Designing a minibinder against Pai 1

The target is protease synthase and sporulation negative regulatory protein Pai 1, from Bacilli. The site is an exposed strand and the helices and loops around it. All structures and binding outcomes described here come from computation, not experiment.

Target sequence: MALSVKRCNLNDLDQLTEIAIETFVDTFLPNNRQKDIDQYVMNAFNSSKITDEMHNPESSFYFVFYDHELAGYLKINLGTAQTEEMGPDYLEVQRIYVRKKFQGMGIGNVLMERAVKLAQHNKKKKIWLGVWEKNVAAQIFMLNGTLKKPVHTPF

Starting minibinder, 67 residues: MKERKILIIINLDAKGPVKIKLEQIDENKLRLQVGDLIVDIIKTKDGEIKVFYSNPERSPLVEVIIR

Here is the predicted structure of the unmutated complex.
């Protein structure tokens, strides 16, 4: 088996958008209404929004491949790109998702190891991630950190 | 009705290996491993969130904040 991790660039936009939607839906649909999921996807995972995130120099996306097949992705944030006001000594793991087909194979841990190396390279003292209490399911994932206040819908 | 957010903060300034593994053990239990430290985050039947450290003296390595 061969695992590889690649930093995304703008040529990866379509593939990134597709896996982001797929993994988000797989993760959250079981505990949420379809229309709430659809609304969130329309607002958060459209090409314009993801393009803006890819252009932010304090955010970056990474793919992980298993035997040449895209298996998951990672989004990290620094500085003011973070979804909470944590400050300059932190790196946020905002999105860490593994496609359902590849879950249970330790691939999420590979992405987390990359996040640690990124934090060390950027001389960050801390890594953080947010988990909503209703969604501690699945390997490693975190979502929705744009609000400091809890929202009544999970998203 | 109010859903809480759990912030897991890992201090990389601590000495020793920085191997991080995050697993869901069951519907109410999340296990974080940082090096040889194990941190269990457990939702009780009463809805309380409790955090257990395998070594309490190493608890500064991992902060868990509930918002």
């Amino acid at each position: 088996m061969a695992l590889s991790v690649k930093r995304c660039n703008l040529n990866d936009l379509d593939q990134l958008t597709e896996i982001a939607i797929e993994t988000f839906v797989d993760t959250f649909l079981p505990n949420n209404r379809q229309k709430d999921i659809d609304q969130y996807v329309m607002n958060a995972f459209n090409s314009s929004k993801i393009t803006d995130e890819m252009h932010n120099p304090e955010s970056s996306f990474y793919f992980v491949f298993y035997d040449h097949e895209l298996a998951g992705y990672l989004k990290i944030n620094l500085g003011t790109a973070q979804t909470e006001e944590m400050g300059p000594d932190y790196l946020e793991v905002q999105r860490i998702y593994v496609r359902k087909k590849f879950q249970g194979m330790g691939i999420g841990n590979v992405l987390m190891e990359r996040a640690v190396k990124l934090a060390q390279h950027n001389k960050k003292k801390k890594i953080w991630l947010g988990v909503w209490e209703k969604n501690v399911a699945a390997q490693i994932f975190m979502l929705n950190g744009t609000l400091k206040k809890p929202v009544h819908t999970p998203f | 009705m109010k859903e809480r957010k759990i912030l897991i903060i890992i201090n990389l300034d601590a000495k020793g290996p920085v191997k991080i593994k995050l697993e869901q053990i069951d519907e109410n239990k999340l296990r974080l491993q940082v090096g040889d430290l194990i941190v269990d985050i457990i939702k009780t039947k009463d809805g309380e969130i409790k955090v257990f450290y395998s070594n309490p003296e190493r608890s500064p390595l991992v902060e868990v904040i509930i918002r």

The binder's first strand pairs with the target's strand: binder Ile6, Ile8 and Ile10 form backbone hydrogen bonds with target Val131, Leu129 and Ile127. Each mutant is made from, and compared with, the best design so far, called the baseline.

What does R4K/L7D/I20W do? Binder Arg4 has a salt bridge and backbone bonds to target Glu133, Leu7 rests on target Trp128, and Ile20 meets target Met112 and Val116. The mutant is predicted to be severely damaging. Lys4 loses Glu133 and Trp20 loses Val116, while Asp7 puts a charge against the tryptophan ring. Any of these could contribute.

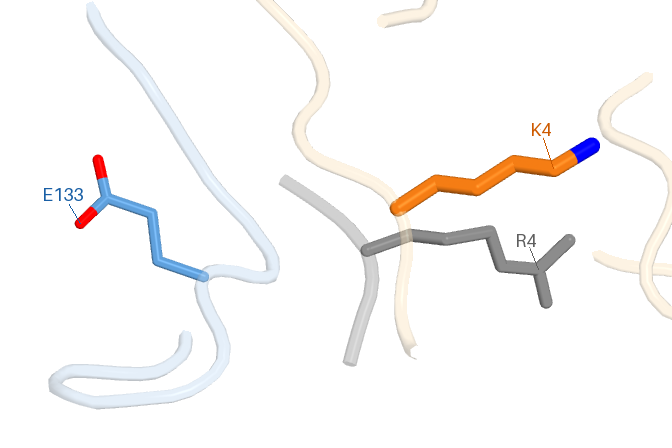
R4K beside target Glu133, with the old side chain gray, the new one orange and the target residue blue. Dashes in these pictures mark polar contacts in a single prediction; some don't hold up in repeat predictions, and the text doesn't count them.

What about R4K/I9W/V18Q? Besides Arg4, this replaces Ile9, which lies against target Met86 and Lys126, and Val18, which grazes target Val116 and Gln120. It too is predicted to be severely damaging. Lys4 keeps the backbone bonds but lacks the salt bridge, and Gln18 has no lasting contact. Trp9 adds target Tyr90 and Trp128, so a wider reach does not guarantee improvement.

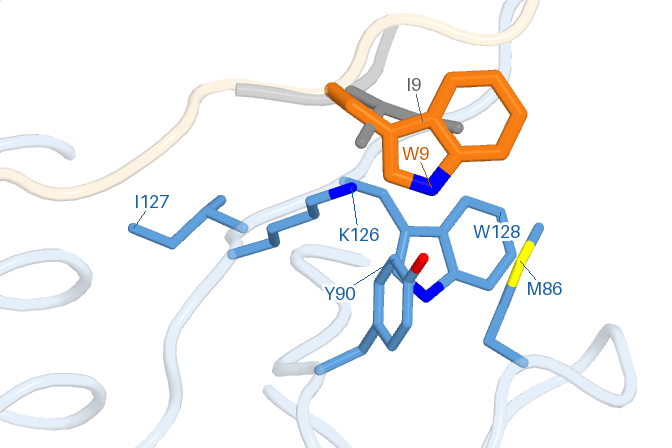
I9W with target Met86, Tyr90, Lys126 and Trp128.

How does N11W/L22V/Q24I fare? Binder Asn11 and Leu22 only brush the target, while Gln24, on the second strand, hydrogen-bonds to the backbone of target Val136 and Ala138. The set is predicted to be tolerated, and the baseline stands. Trp11 meets target Lys126, Val22 meets Ile140 and Leu143, and Ile24 meets Ala137, Ile140 and Phe141. New nonpolar contact may offset the hydrogen bonds given up.

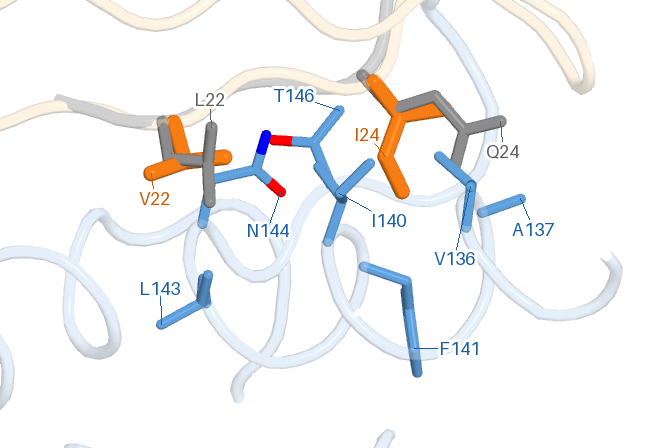
Q24I and L22V with target Ala137, Ile140, Phe141 and Leu143.

What follows from K5L/D13E/P60Y? Binder Lys5 forms a salt bridge with target Glu84 and lies over Gly130 and Trp132. In the binder's loops, Asp13 skims target Lys125 and Pro60 has no regular partner. This mutant is predicted to be advantageous and becomes the baseline. Leu5 contacts target Glu84, Gly130, Val131 and Trp132, and binder Ile6 settles against Val131. Neither new loop residue engages the target, so a nonpolar fit at position 5 is the likeliest explanation, though it is not tested alone.

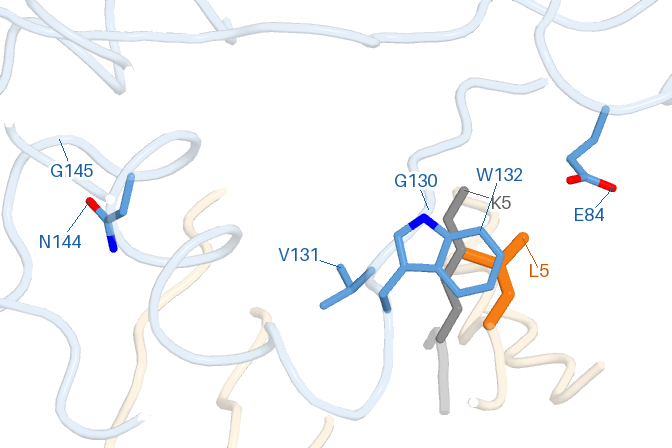
K5L with target Glu84, Gly130, Val131 and Trp132.

Where does L5Y/L22K/E23L lead? Alongside the new Leu5, it replaces Leu22, now against target Ile140 and Leu143, and Glu23, at the fringe of that patch. It is predicted to be severely damaging, and the binder cannot be placed reliably. Tyrosine may be too bulky, or lysine may be unwelcome among nonpolar neighbors.

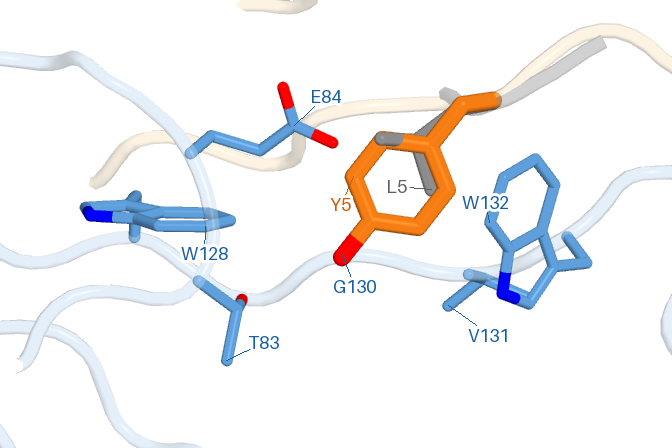
L5Y with target Glu84, Gly130, Val131 and Trp132.

What would you expect of L7V/I8E/E23D? Binder Leu7 covers target Trp128, Ile8 pairs with target Leu129, and Glu23 is peripheral. The combination is predicted to be highly damaging, with no dependable model of the complex. A charge in the middle of the paired strand is a plausible cause, as is shortening the side chain over Trp128.

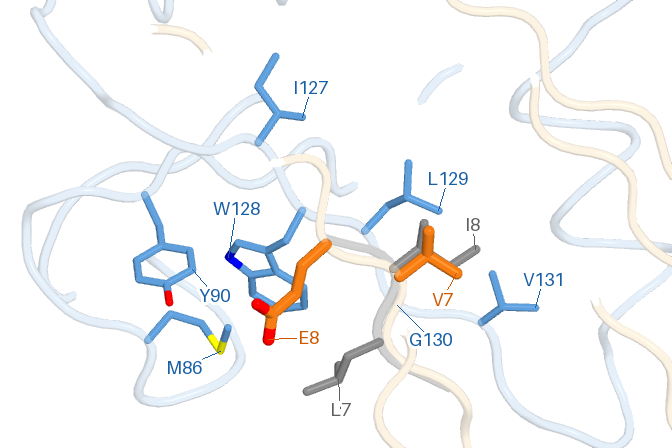
I8E and L7V overlaid on the baseline pose, with target Ile127, Trp128 and Leu129.

And I9D/I20V/K21W? Binder Ile9 touches target Met86, Tyr90 and Lys126, Ile20 leans on the helix bearing Met112 and Val116, and Lys21 grazes target Asn109. This is predicted to be severely damaging, and no convincing arrangement emerges. Aspartate probably suits the methionine and aromatic ring poorly, despite the nearby lysine, while valine may cover less of the helix.

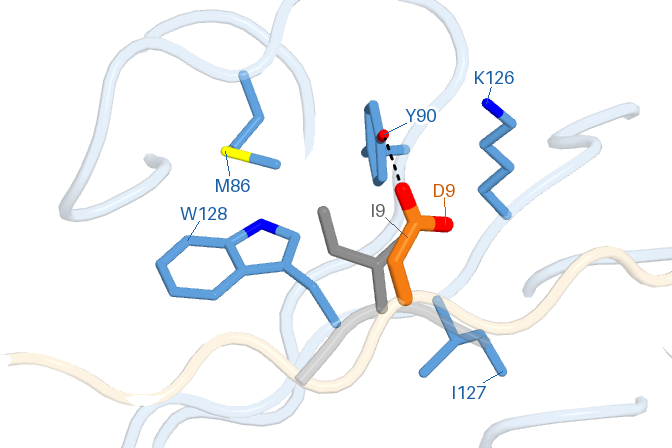
I9D with target Met86, Tyr90 and Lys126.

What happens with L12D/L22S/L30Y? Binder Leu12 bonds to the backbone of target Lys125 and touches Ile127. Leu22 meets target Ile140 and Leu143, and Leu30, on the third strand, meets Val136 and Ile140. The mutant is predicted to be highly damaging, leaving the binder's position uncertain. Losing these leucines together likely weakens nonpolar contact in separate parts of the site.

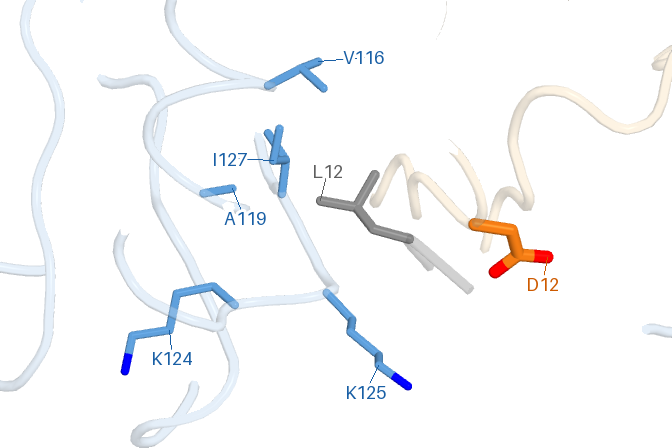
L12D with target Val116, Ala119, Lys125 and Ile127.

How about L22E/E23L/R67Y? Binder Leu22 occupies its nonpolar patch, Glu23 sits at the margin, and terminal Arg67 forms a salt bridge with target Glu84. These replacements are predicted to be severely damaging, and no trustworthy complex results. Burying glutamate would be costly and tyrosine cannot make the salt bridge, so either may be responsible.

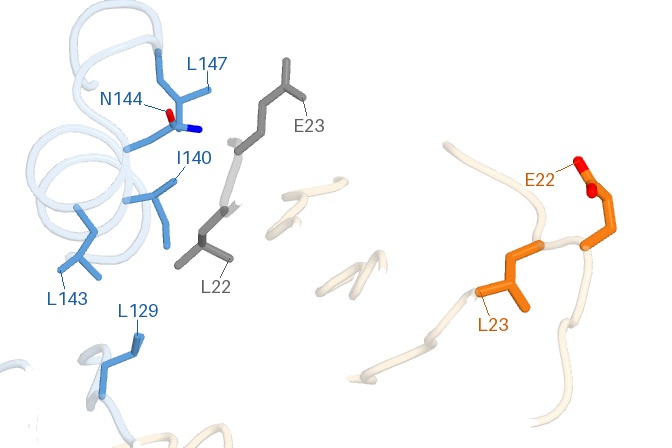
L22E and E23L overlaid on the baseline pose, with target Ile140, Leu143 and Leu147.

What comes of L5V/I8L/K43H? Binder Leu5 spans target Glu84 and Gly130 through Trp132, Ile8 pairs with target Leu129, and Lys43, on the fourth strand, makes a salt bridge to target Glu133. The mutant is predicted to be tolerated but is not carried forward. Val5 retains only Gly130 and Trp132, Leu8 keeps its backbone bond and adds contact with Leu129, and His43 hydrogen-bonds to Glu133. Small gains and losses seem to cancel.

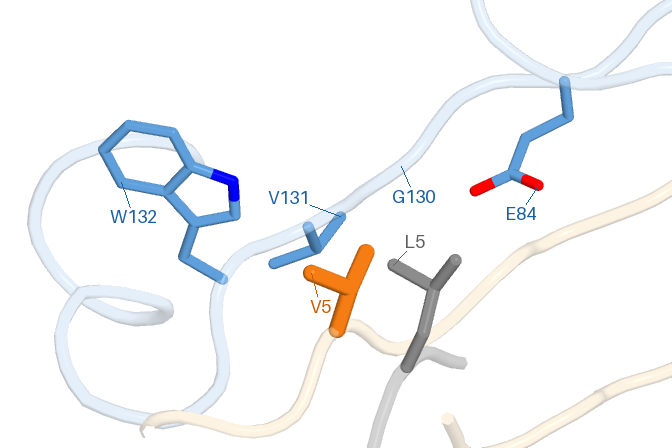
L5V with target Glu84, Gly130, Val131 and Trp132.

What is the effect of L12F/L30E/K43R? Binder Leu12 lies against target Lys125 and Ile127, Leu30 against Val136 and Ile140, and Lys43 against Glu133. It is predicted to be severely damaging, without a reliable binding geometry. Glutamate facing nonpolar residues is the most obvious suspect, although phenylalanine could also crowd its site.

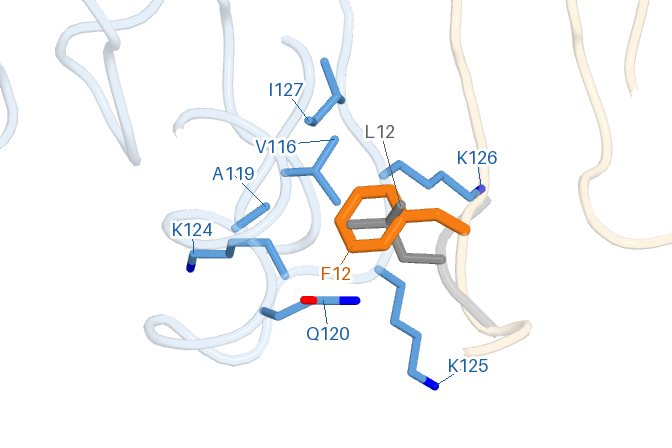
L12F with target Val116, Ala119, Lys125 and Ile127.

How does I6Q/L7K/I25V compare? Binder Ile6 pairs with and rests against target Val131, Leu7 covers Trp128, and Ile25 brushes target Lys148. The set is predicted to be damaging. Gln6 keeps only the backbone bond, and binder Glu3 loses contacts with target Trp132 and Glu133. Lys7 touches target Met86 and Trp128 and gains a salt bridge to Glu84, which apparently does not repay the losses.

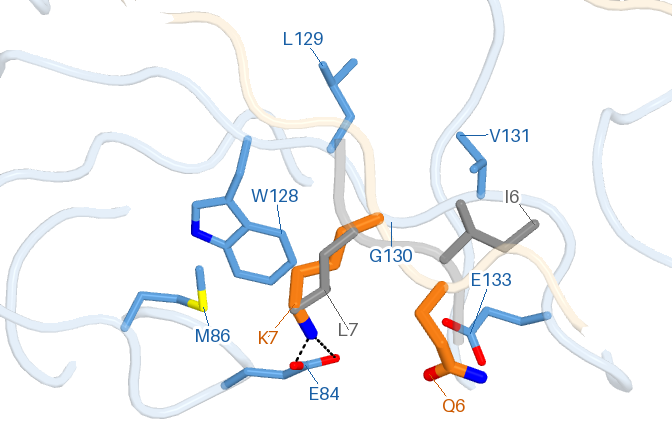
L7K and I6Q with target Glu84, Met86, Trp128 and Val131.

What might I6V/L22Q/L30M do? Binder Ile6 contacts target Val131, while Leu22 and Leu30 share the patch formed by target Val136, Ile140 and Leu143. The mutant is predicted to be highly damaging, and its placement is unresolved. The valine and methionine remain nonpolar, so suspicion falls on polar Gln22, though shape could matter at the other positions.

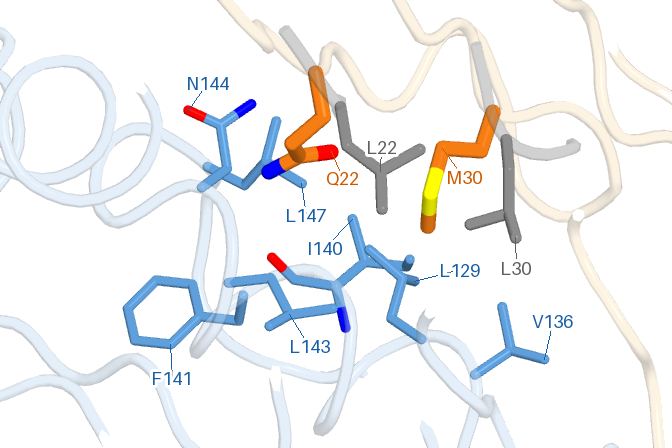
L22Q and L30M overlaid on the baseline pose, with target Val136, Ile140 and Leu143.

What about D26S/N28G/K43V? Binder Asp26 and Asn28 have no persistent target contact, and Lys43 holds its salt bridge to target Glu133. The trio is predicted to be advantageous and becomes the baseline. Gly28 makes a backbone hydrogen bond with target Val136, Val43 nestles against the same residue, and Ser26 skims target Gln139. Binder Gln24 also gains a bond to Val136, and Leu22 reaches target Leu129. Glycine's flexibility may let the loop approach while valine supplies a nonpolar partner, but their contributions cannot be separated.

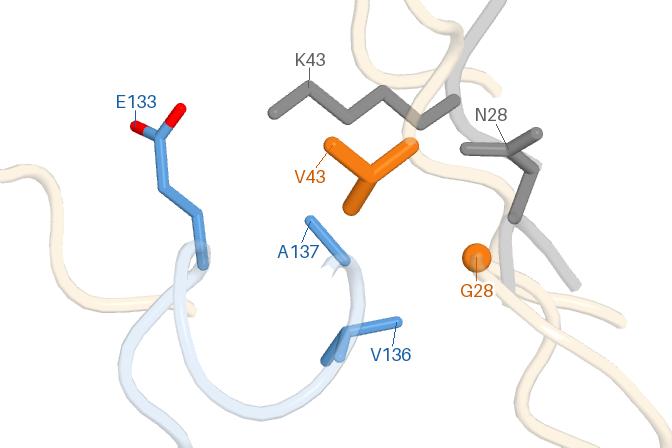
K43V and N28G with target Glu133, Val136 and Ala137.

Where does E3D/N11D/K29I land? Binder Glu3 lies against target Trp132 and Lys134, Asn11 hydrogen-bonds to target Lys126, and Lys29 grazes Val136. It is predicted to be tolerated, leaving the baseline unchanged. Asp11 gains a salt bridge to Lys126, and Ile29 stays marginal. Asp3 adds bonds to the target backbone but brings its charge near Glu133, where repulsion may offset the gains.

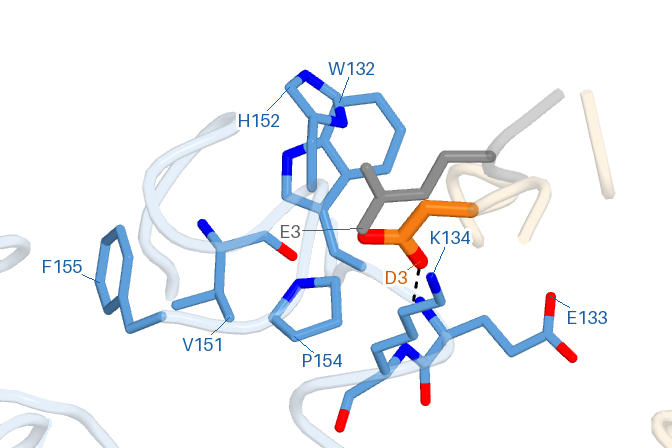
E3D with target Trp132, Glu133 and Lys134.

How does I9K/E23L/V43N turn out? Binder Ile9 now touches target Met86, Lys126 and Trp128, Glu23 has no stable partner, and Val43 sits against target Val136. The mutant is predicted to be damaging. Lys9 meets target Met86 and Tyr90 but leaves Lys126 and Trp128, perhaps repelled by the like charge, and binder Asn11 loses its hydrogen bond to Lys126. Leu23 stays unengaged. Asn43 keeps Val136 and adds target Ala137 and a bond to the Glu133 backbone, so its contacts do not explain the decline.

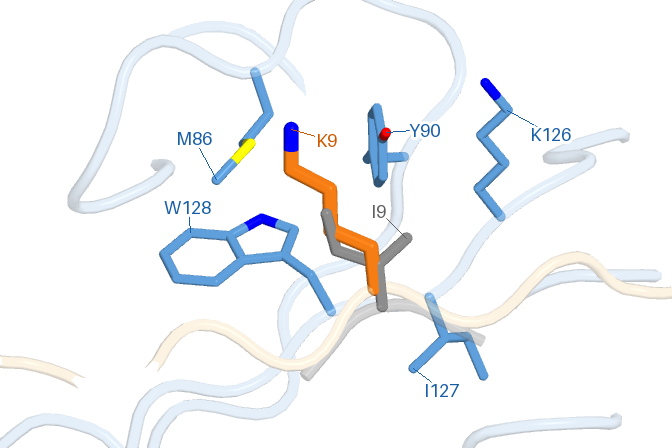
I9K with target Met86, Tyr90, Lys126 and Trp128.

The best design overall carries K5L/D13E/D26S/N28G/K43V/P60Y, and its interface is modelled with confidence.

Final sequence: MKERLILIIINLEAKGPVKIKLEQISEGKLRLQVGDLIVDIIVTKDGEIKVFYSNPERSYLVEVIIR

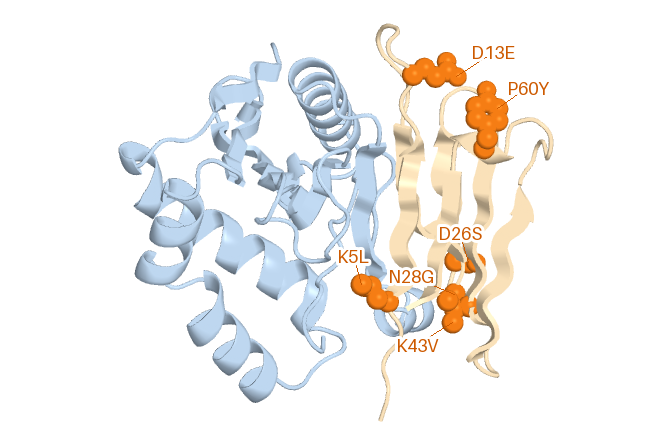
The final complex, with the target pale blue, the binder pale orange and side chains that differ from the start as orange spheres.

So what does this target want? The predictions favor a binder strand paired along target Lys125 to Glu133 and lined with aliphatic side chains: leucine at binder positions 5, 7 and 12, and isoleucine at 6, 8, 9 and 10. Valine at 5 and leucine at 8 are also accepted. Binder Arg4 and Arg67 supply salt bridges to target Glu133 and Glu84.

Against the target's helices, the predictions favor modest nonpolar side chains, as in binder Ile20, Leu22 and Leu30, and the combination of Gly28 and Val43 beside target Val136. They disfavor charged or polar residues at binder positions 6 through 9, 12, 22 and 30, and large aromatics at 5, 9, 12, 20 and 30. Because the replacements come in groups, each of these preferences is an inference from the mutants taken together.